# Mutating a nanobody against a Bacteroidales dehydratase

A phenylalanine on a β-strand of the target lay amid side chains from the first and third complementarity-determining regions (CDRs) of a nanobody. The target was 3-hydroxyacyl-[acyl-carrier-protein] dehydratase from Bacteroidales, an enzyme of fatty acid synthesis. Every structure here was modelled, and every verdict on binding was predicted from those models rather than measured.

Target sequence: MELLNNFFTIKSVETAGESANYTVSLNAGHAIYKAHFPEMPVTPGVCIIQMAVELLSYQLEKKLNIQTIKNVKFLSVISPDETPEVGYSIQGVKEADGVVEAKVTVASGEKTFAKISLICKTA

Starting nanobody: EVQLVESGGGLVQAGGSLRLSCVASGITYNLLYMAWYRQPPGNERDWVATIVEERTKYADSVKGRFTVSRDNAKNTLYLQMNSLEPEDTATYYCWDLMFLIWGQGTLVTVSS

A model of the two together, with the target as the first chain:
């Protein structure tokens, strides 16, 4: 599932070494929000995870597939009405033998929405 | 893979109580947005209760009788059902918004 430039767009990125902090904009009009959440649009967790994978793929200029979600915690819901822009902090990136690991924090200001530990394979 | 498994269903007399459990497995997990639905025999799946973050909401038909809660340390969602009526007879399903998955269901039969 490709979400970049459909479900979300990259507004900015700030890099420091191997870490990157993305600001992304959510498409509140996307059909995903209308299918299961007509009264209160909430970003599905699978989309939050897929966005992280696509941003990592964008950063490394490599097509990545999820091999393992080592750890995920969803701490708060992301509503595009309340939080139309969300920060993705990608840290601890390690590449070896076609395997990419990363730790991702999803937040806006002081509020943390999710923490994700990913293991991906290059396609 | 994330999986949801319901349990605790069974046969109970009207006026009785039952507690359903829905255990999430597959990865480390936080049950942030969960719901209970039920499907009476020969009918559509009906919404029963939702818990999202700290908020709960109930269908009018179960308000005051049913309580949804969760224990994130055990990755378990609960539905406490009190003052059961024959109309509560259904297969009960848990639903997780974050992973967009259903459990397999647990049957509750309330006899008069």
């Amino acid at each position: 599932m490709e979400l970049l430039n459909n479900f979300f767009t990259i507004k900015s990125v700030e890099t420091a070494g191997e870490s990157a902090n993305y600001t992304v904009s959510l498409n509140a009009g996307h059909a995903i929000y209308k299918a299961h959440f007509p009264e209160m649009p909430v970003t599905p967790g699978v989309c939050i995870i897929q966005m992280a994978v696509e941003l990592l793929s964008y950063q490394l200029e490599k097509k990545l597939n999820i091999q393992t979600i080592k750890n995920v915690k969803f701490l708060s819901v992301i509503s595009p009405d309340e939080t139309p822009e969300v920060g993705y902090s990608i840290q601890g990136v390690k590449e070896a033998d076609g395997v990419v690991e990363a730790k991702v924090t999803v937040a806006s200001g002081e509020k943390t929405f999710a923490k994700i530990s990913l293991i991906c394979k290059t396609a | 893979e994330v999986q949801l498994v319901e349990s605790g269903g069974g046969l109970v007399q009207a006026g009785g109580s039952l507690r359903l459990s829905c255990v999430a497995s597959g990865i480390t997990y936080n049950l942030l947005y969960m719901a209970w639905y039920r499907q009476p025999p020969g009918n559509e799946r009906d919404w029963v209760a939702t818990i999202v973050e700290e908020r709960t909401k109930y269908a009018d038909s179960v308000k005051g009788r049913f309580t949804v809660s969760r224990d994130n340390a055990k990755n378990t969602l609960y539905l406490q059902m009190n003052s059961l009526e024959p109309e509560d007879t259904a297969t009960y399903y848990c639903w997780d918004l974050m992973f967009l998955i259903w459990g397999q269901g647990t049957l509750v039969t309330v006899s008069s």

Residues are numbered sequentially along each chain, not by an antibody scheme. The phenylalanine, Phe74, belonged to a target segment running from Val72 to Val77, which met the nanobody's Ile27, Asn30 and Leu32 in CDR1 and Glu53 in CDR2. CDR3 reached from Phe74 across the target's helical Gly45 and Val46 to a loop bearing Phe37, Val42 and Pro44. Each mutant was built on and compared with the template, the best design so far, which at first was the starting nanobody.

Mutant 1. N30D/M98E underperformed the template in silico. In CDR1, Asn30 had hydrogen-bonded to the backbone of target Phe74, whereas Asp30 only grazed that residue. In CDR3, Glu98 kept the methionine's backbone hydrogen bonds to target Gly45 and Val46 and added a bond to Gly45, but it brought a carboxylate beside Phe74. Stripping water from that charge may have cost more than the bond repaid, although this mutant alone could not separate the two mutations.

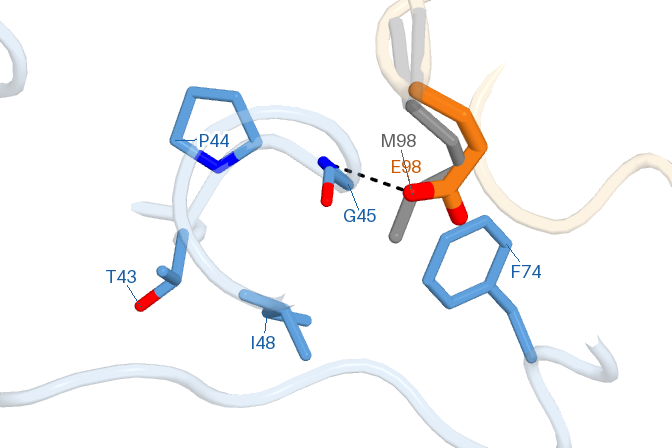
M98E near target Pro44, Gly45 and Phe74, with the old side chain in gray, the new one in orange and target residues in blue. Here and below, any dashes link polar atoms that lie close in one sampled model; the discussion ignores those that don't recur across predictions.

Mutant 2. L32G was predicted to diminish binding sharply. Leu32 in CDR1 had rested along target Phe74, Leu75, Ser76 and Val77, while glycine, having no side chain, kept just a trace of contact with Val77. The salt bridge from nanobody Lys57 to target Glu39 also disappeared. A gap in the hydrophobic interface was the likely cause, perhaps compounded by a more flexible loop.

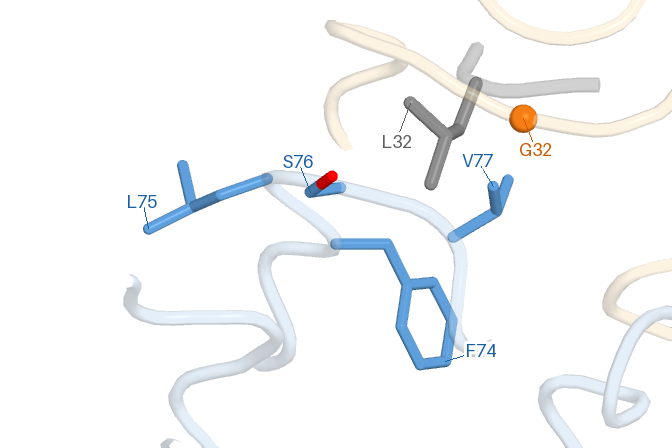
L32G beside target Phe74, Leu75, Ser76 and Val77.

Mutant 3. With E53V, the modelled interaction got weaker. Glu53 in CDR2 had formed hydrogen bonds with target Ser76 and the backbone of Val77, lying closely against both. Valine's short hydrocarbon side chain could make no such bonds and hardly reached Val77. This part of the target loop appeared to need a polar partner.

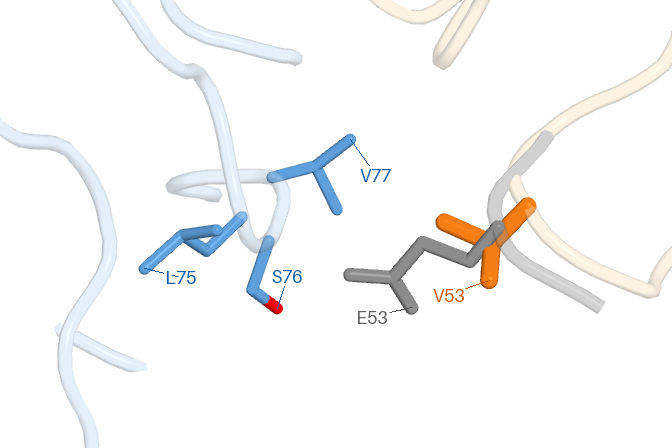
E53V with target Leu75, Ser76 and Val77.

Mutant 4. Y29F was predicted to be tolerated, with no advantage, so the template stayed. Tyr29 in CDR1 had only brushed target Val72, and phenylalanine found no steady partner, suggesting that the hydroxyl mattered little in this setting. Elsewhere, nanobody Val52 and Trp95 gained contact with target Met40 and His36, respectively, while the salt bridge to target Glu39 was lost.

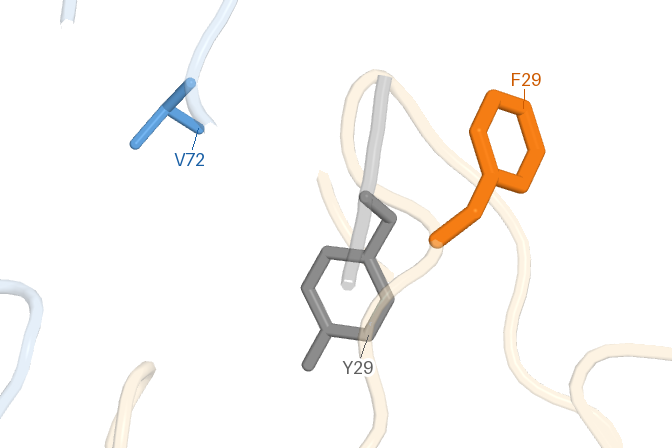
Y29F near target Val72.

Mutant 5. Y33H was expected to make a weaker binder. Both the old and new rings at this CDR1 position leaned on target Val42, but in the mutant nanobody Leu97 no longer did. The smaller, more polar histidine may have been a poorer support for the hydrophobic cluster around that valine, even though its own contact survived.

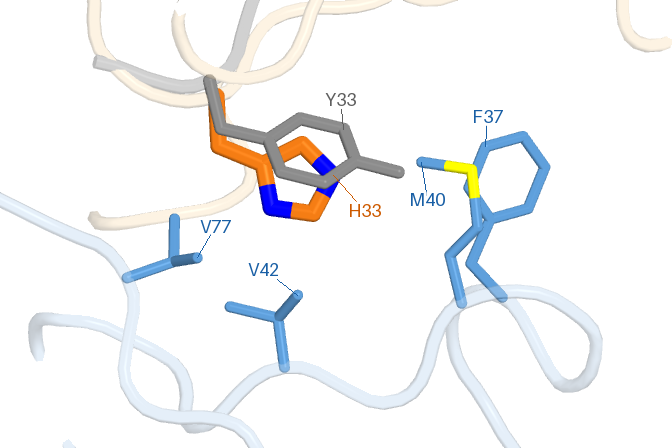
Y33H among target Phe37, Met40, Val42 and Val77.

Mutant 6. L32M underperformed in silico. Methionine covered the same target stretch as leucine, Phe74 through Val77, so the direct contacts did not explain the result. Nanobody Ile27 lost its contact with target Val72, while Val52 gained one with target Met40. Possibly the longer, unbranched side chain seated CDR1 less well or paid more for being held still.

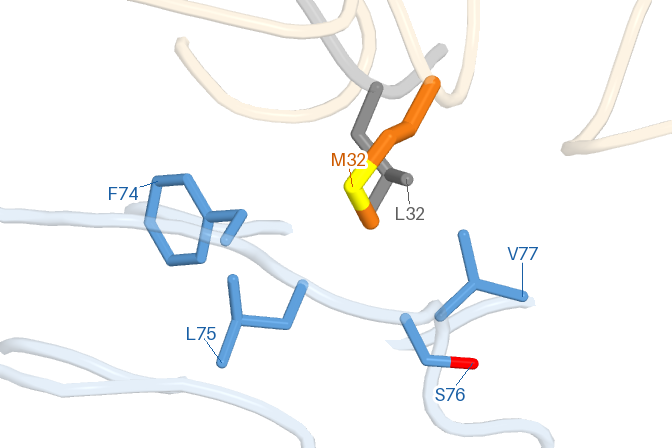
L32M alongside target Phe74, Leu75, Ser76 and Val77.

Mutant 7. Y29Q/L97I was predicted to be damaging. Gln29 remained peripheral, skimming target Val72 and Lys73. In CDR3, Leu97 had nestled against target Phe37 and Val42, whereas Ile97 met target His36 instead. New contacts from nanobody Thr50, Val52 and Trp95 did not make up the difference. Isoleucine's branching near the backbone may have fitted this loop less well, but neither mutation was tested alone.

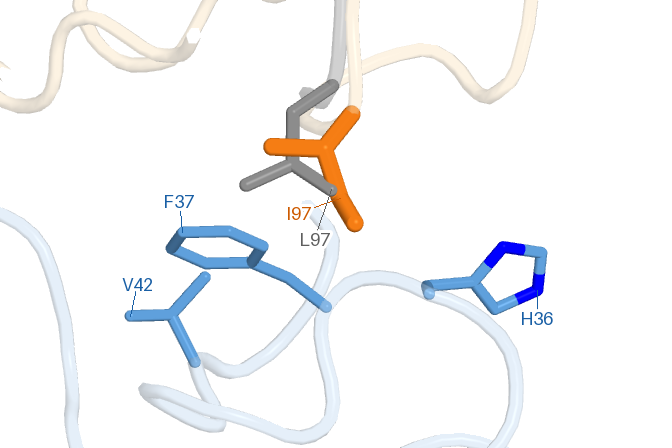
L97I with target His36, Phe37 and Val42.

Mutant 8. L100M left the modelled interaction about as strong as before and was not carried forward. Methionine at this CDR3 position lay against target Pro44 and Val46, just as leucine had. The exchange that had been unfavorable at position 32 was neutral here, hinting at a spot less particular about shape.

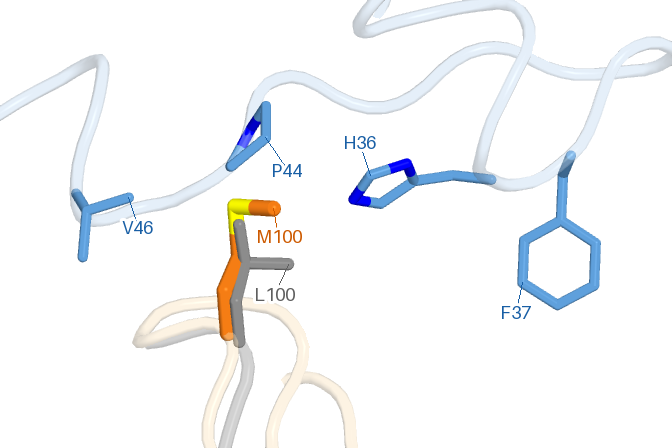
L100M near target His36, Phe37, Pro44 and Val46.

Mutant 9. I27H was predicted to diminish binding. Ile27 in CDR1 had made a hydrophobic contact with target Val72, and histidine held no lasting contact at all. Nanobody Tyr33 gained a hydrogen bond to the backbone of target Met40, and CDR2 also closed on that methionine, without offsetting the loss. A polar ring seemed a poor match for the aliphatic surface of the target strand.

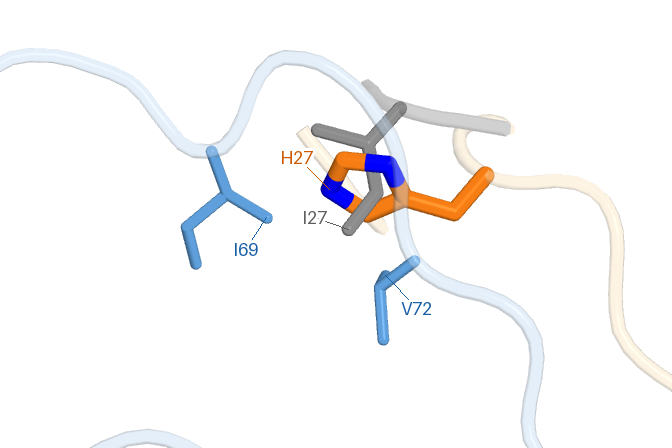
I27H beside target Ile69 and Val72.

Mutant 10. F99T weakened the modelled interaction. The ring of Phe99 in CDR3 had spanned target Val46, Val72 and Phe74, linking helix and strand, while threonine scarcely reached Val46. Nanobody Leu97 also parted from target Val42, although CDR2 gained contacts with target Met40. The small, polar replacement probably left too much hydrophobic surface uncovered.

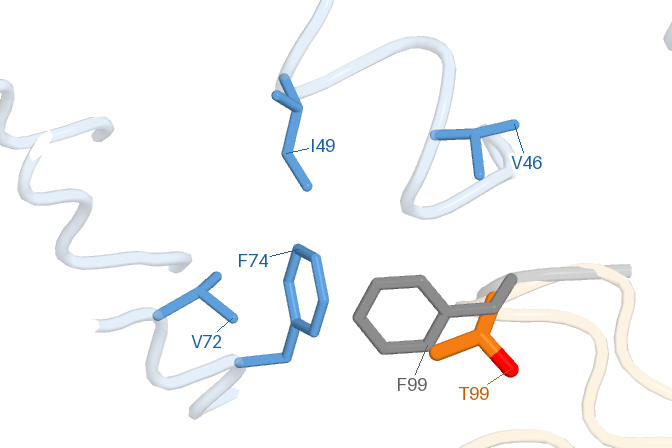
F99T among target Val46, Ile49, Val72 and Phe74.

Mutant 11. E53R was predicted to be severely damaging. The mutant could not be placed on the target with confidence, so there were no reliable new contacts to inspect. Glutamate had hydrogen-bonded to target Ser76 and the Val77 backbone. Arginine, longer, oppositely charged and a donor rather than an acceptor, presumably could not take over that role.

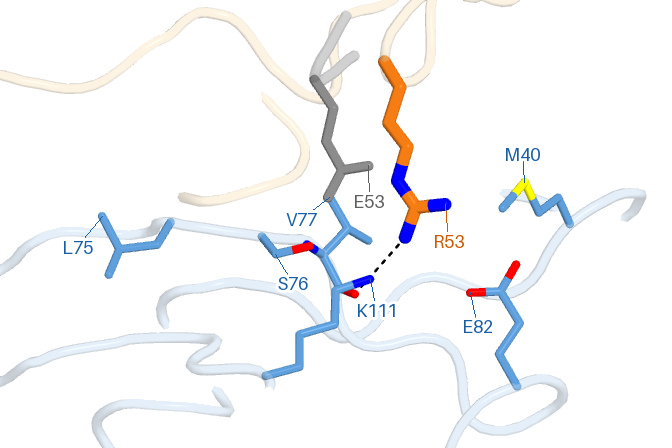
E53R with target Ser76, Val77, Glu82 and Lys111.

Mutant 12. N30D on its own matched the template in silico and was not kept. Asp30 gave up the hydrogen bond to the target Phe74 backbone and had no steady contact, while nanobody Thr50 and Leu97 picked up target Phe37 and Pro44, respectively. That bond therefore looked dispensable. The result also pointed to M98E, alone or through its pairing with N30D, as the liability in mutant 1.

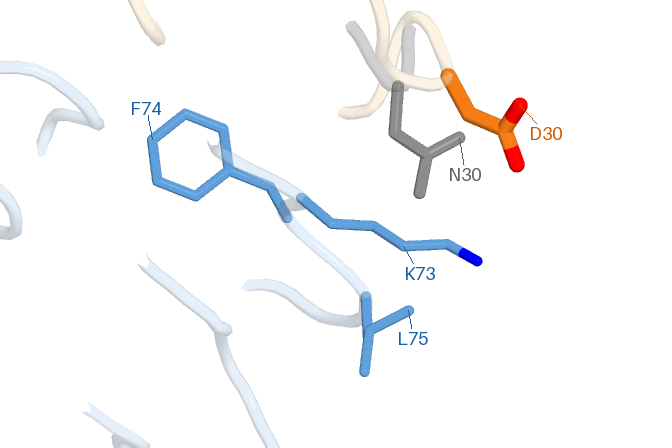
N30D near target Lys73, Phe74 and Leu75.

Mutant 13. K57R made no appreciable difference to predicted binding, and the template kept its lysine. Arginine preserved the positive charge in CDR2 and the salt bridge to target Glu39. Either basic residue apparently served, and since mutant 4 had lost the bridge at no net cost, its contribution may have been modest.

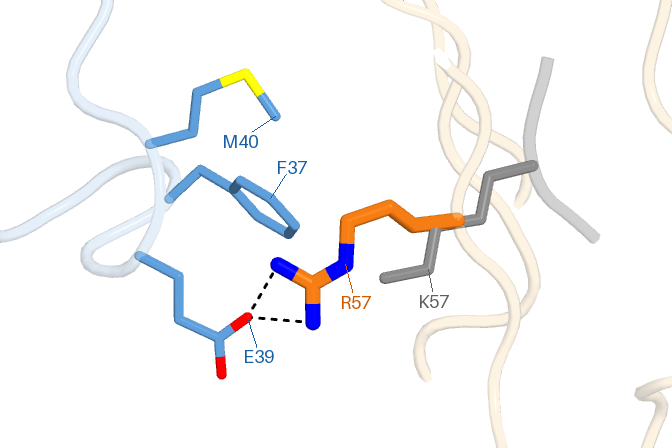
K57R beside target Phe37, Glu39 and Met40.

Mutant 14. L32V was predicted to be tolerated but did not displace the template. Of leucine's target partners, valine retained only Phe74. Nanobody Tyr33 now reached target Val77, however, and Lys57 settled against target Glu39. Together with the glycine and methionine results, this suggested that position 32 suited a compact, branched hydrophobic side chain, with neighbors able to cover for a small loss of bulk.

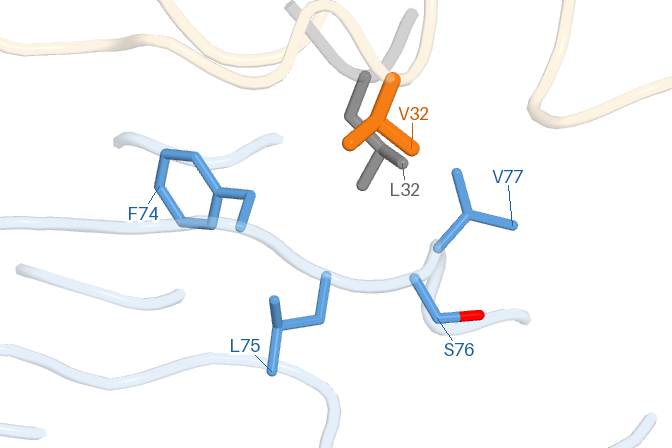
L32V with target Phe74, Leu75, Ser76 and Val77.

Mutant 15. I27M/N30Y outperformed the template in silico and took its place. Met27 kept the isoleucine's contact with target Val72 and extended to Ile69. Tyr30 traded the asparagine's hydrogen bond for a broader surface against target Lys73, Phe74 and Leu75. Wider coverage of the strand by CDR1 was a plausible reason, though the gain could not be assigned to either mutation. Both were carried forward.

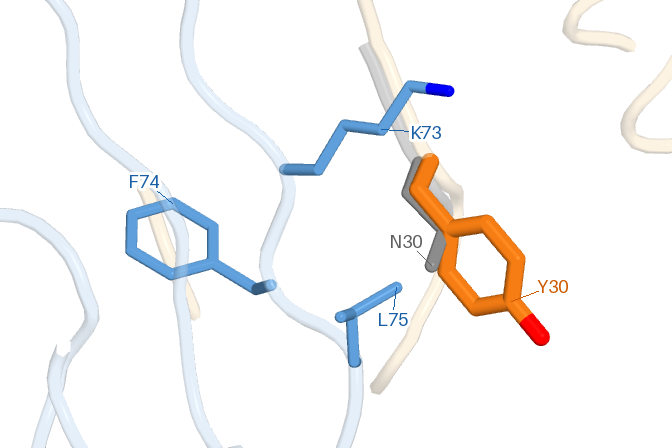
N30Y alongside target Lys73, Phe74 and Leu75.

Mutant 16. W95L, made on the new template, was expected to give a much weaker binder. Trp95 at the base of CDR3 had made only glancing contact with target His36, and leucine made no steady contact. The effects spread along the loop: nanobody Leu97, Phe99 and Leu100 lost target Val42, Val72 and Val46, respectively, despite new CDR2 contacts elsewhere. The large indole may have acted as a brace for CDR3, a role its direct contacts would not reveal.

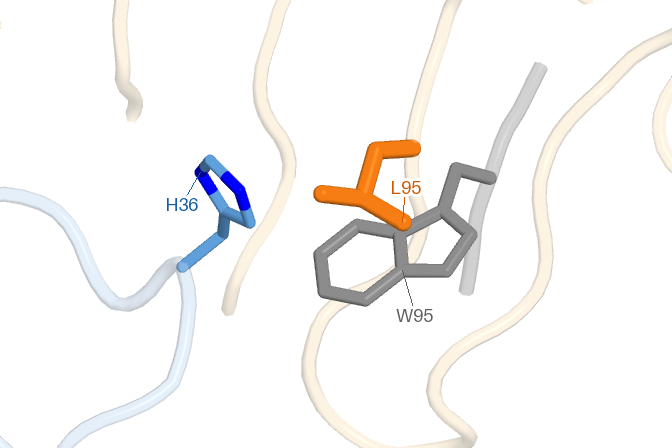
W95L near target His36.

Mutant 17. L100T performed on a par with the template in silico and was not adopted. In this template Leu100 had lain against target His36, Pro44 and Val46, whereas threonine merely skimmed Val46. Nanobody Tyr33 and Val52 gained contacts with target Phe37 and Val77, respectively. Either these compensated or position 100 had contributed little, in keeping with its earlier tolerance of methionine.

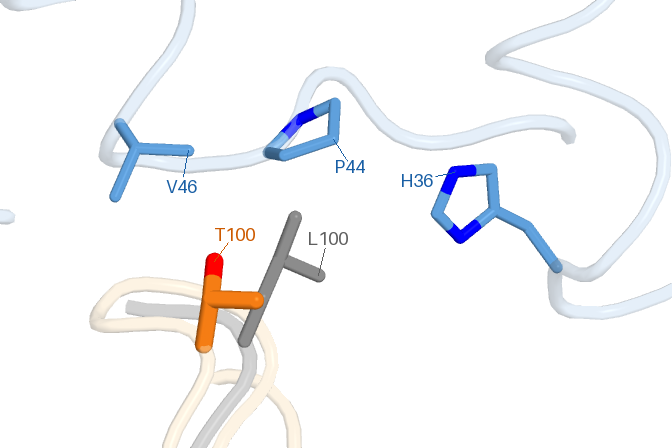
L100T with target His36, Pro44 and Val46.

Mutant 18. Y30R was predicted to boost binding, and this mutant became the template. Arg30 made only light contact with target Phe74 and Leu75, less than the tyrosine had. Its neighbor Tyr29, however, now lay against target Lys73 and Leu75, and nanobody Val52 met target Met40. Arginine's own contacts did not explain the gain, which may have come from CDR1 rearranging to bring Tyr29 onto the target.

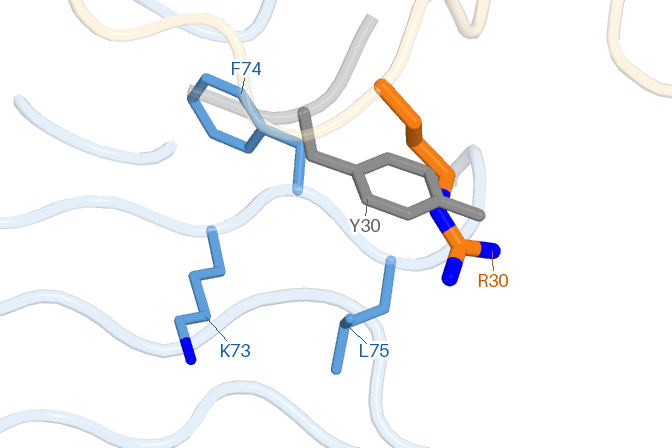
Y30R beside target Lys73, Phe74 and Leu75.

The best design overall was mutant 18, which differed from the starting nanobody by I27M/N30R. It was expected to be a stronger binder than the start, and its interface was modelled with confidence.

Final nanobody: EVQLVESGGGLVQAGGSLRLSCVASGMTYRLLYMAWYRQPPGNERDWVATIVEERTKYADSVKGRFTVSRDNAKNTLYLQMNSLEPEDTATYYCWDLMFLIWGQGTLVTVSS

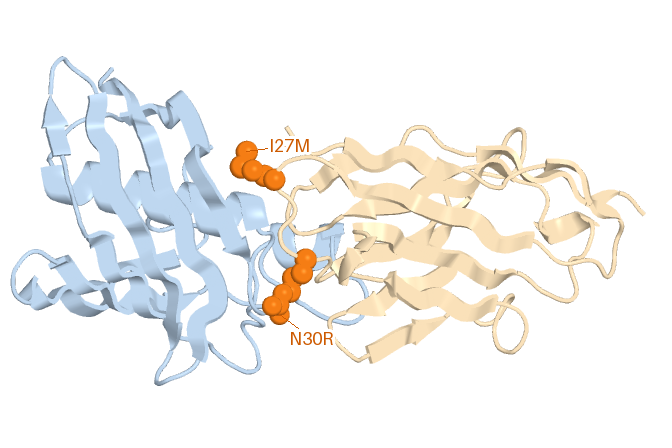
The whole final complex, with the target in pale blue, the nanobody in pale orange and the side chains changed by I27M/N30R as orange spheres.

Against this target, the predictions favored a largely hydrophobic interface around Phe74, secured by well-placed hydrogen bonds. On the nanobody, that meant a branched aliphatic residue, leucine or valine, at position 32, a large nonpolar ring at 99 and tyrosine rather than histidine at 33. Glutamate was preferred at 53, where it bonded to target Ser76 and Val77, and tryptophan at 95, apparently as a support for CDR3. Evidence from paired mutations also favored keeping nanobody Leu97 and Met98, the latter with its backbone bonded to target Gly45 and Val46.

The predicted gains came in CDR1, with hydrophobic Met27 reaching target Ile69, and Arg30 accompanied by closer contact from Tyr29. Nanobody positions 57 and 100 accepted the substitutions tried without benefit. The models disfavored shrinking positions 95 or 99, glycine or methionine at 32, histidine at 27, valine and especially arginine at 53, and probably a negative charge at 98 beside the target's Phe74.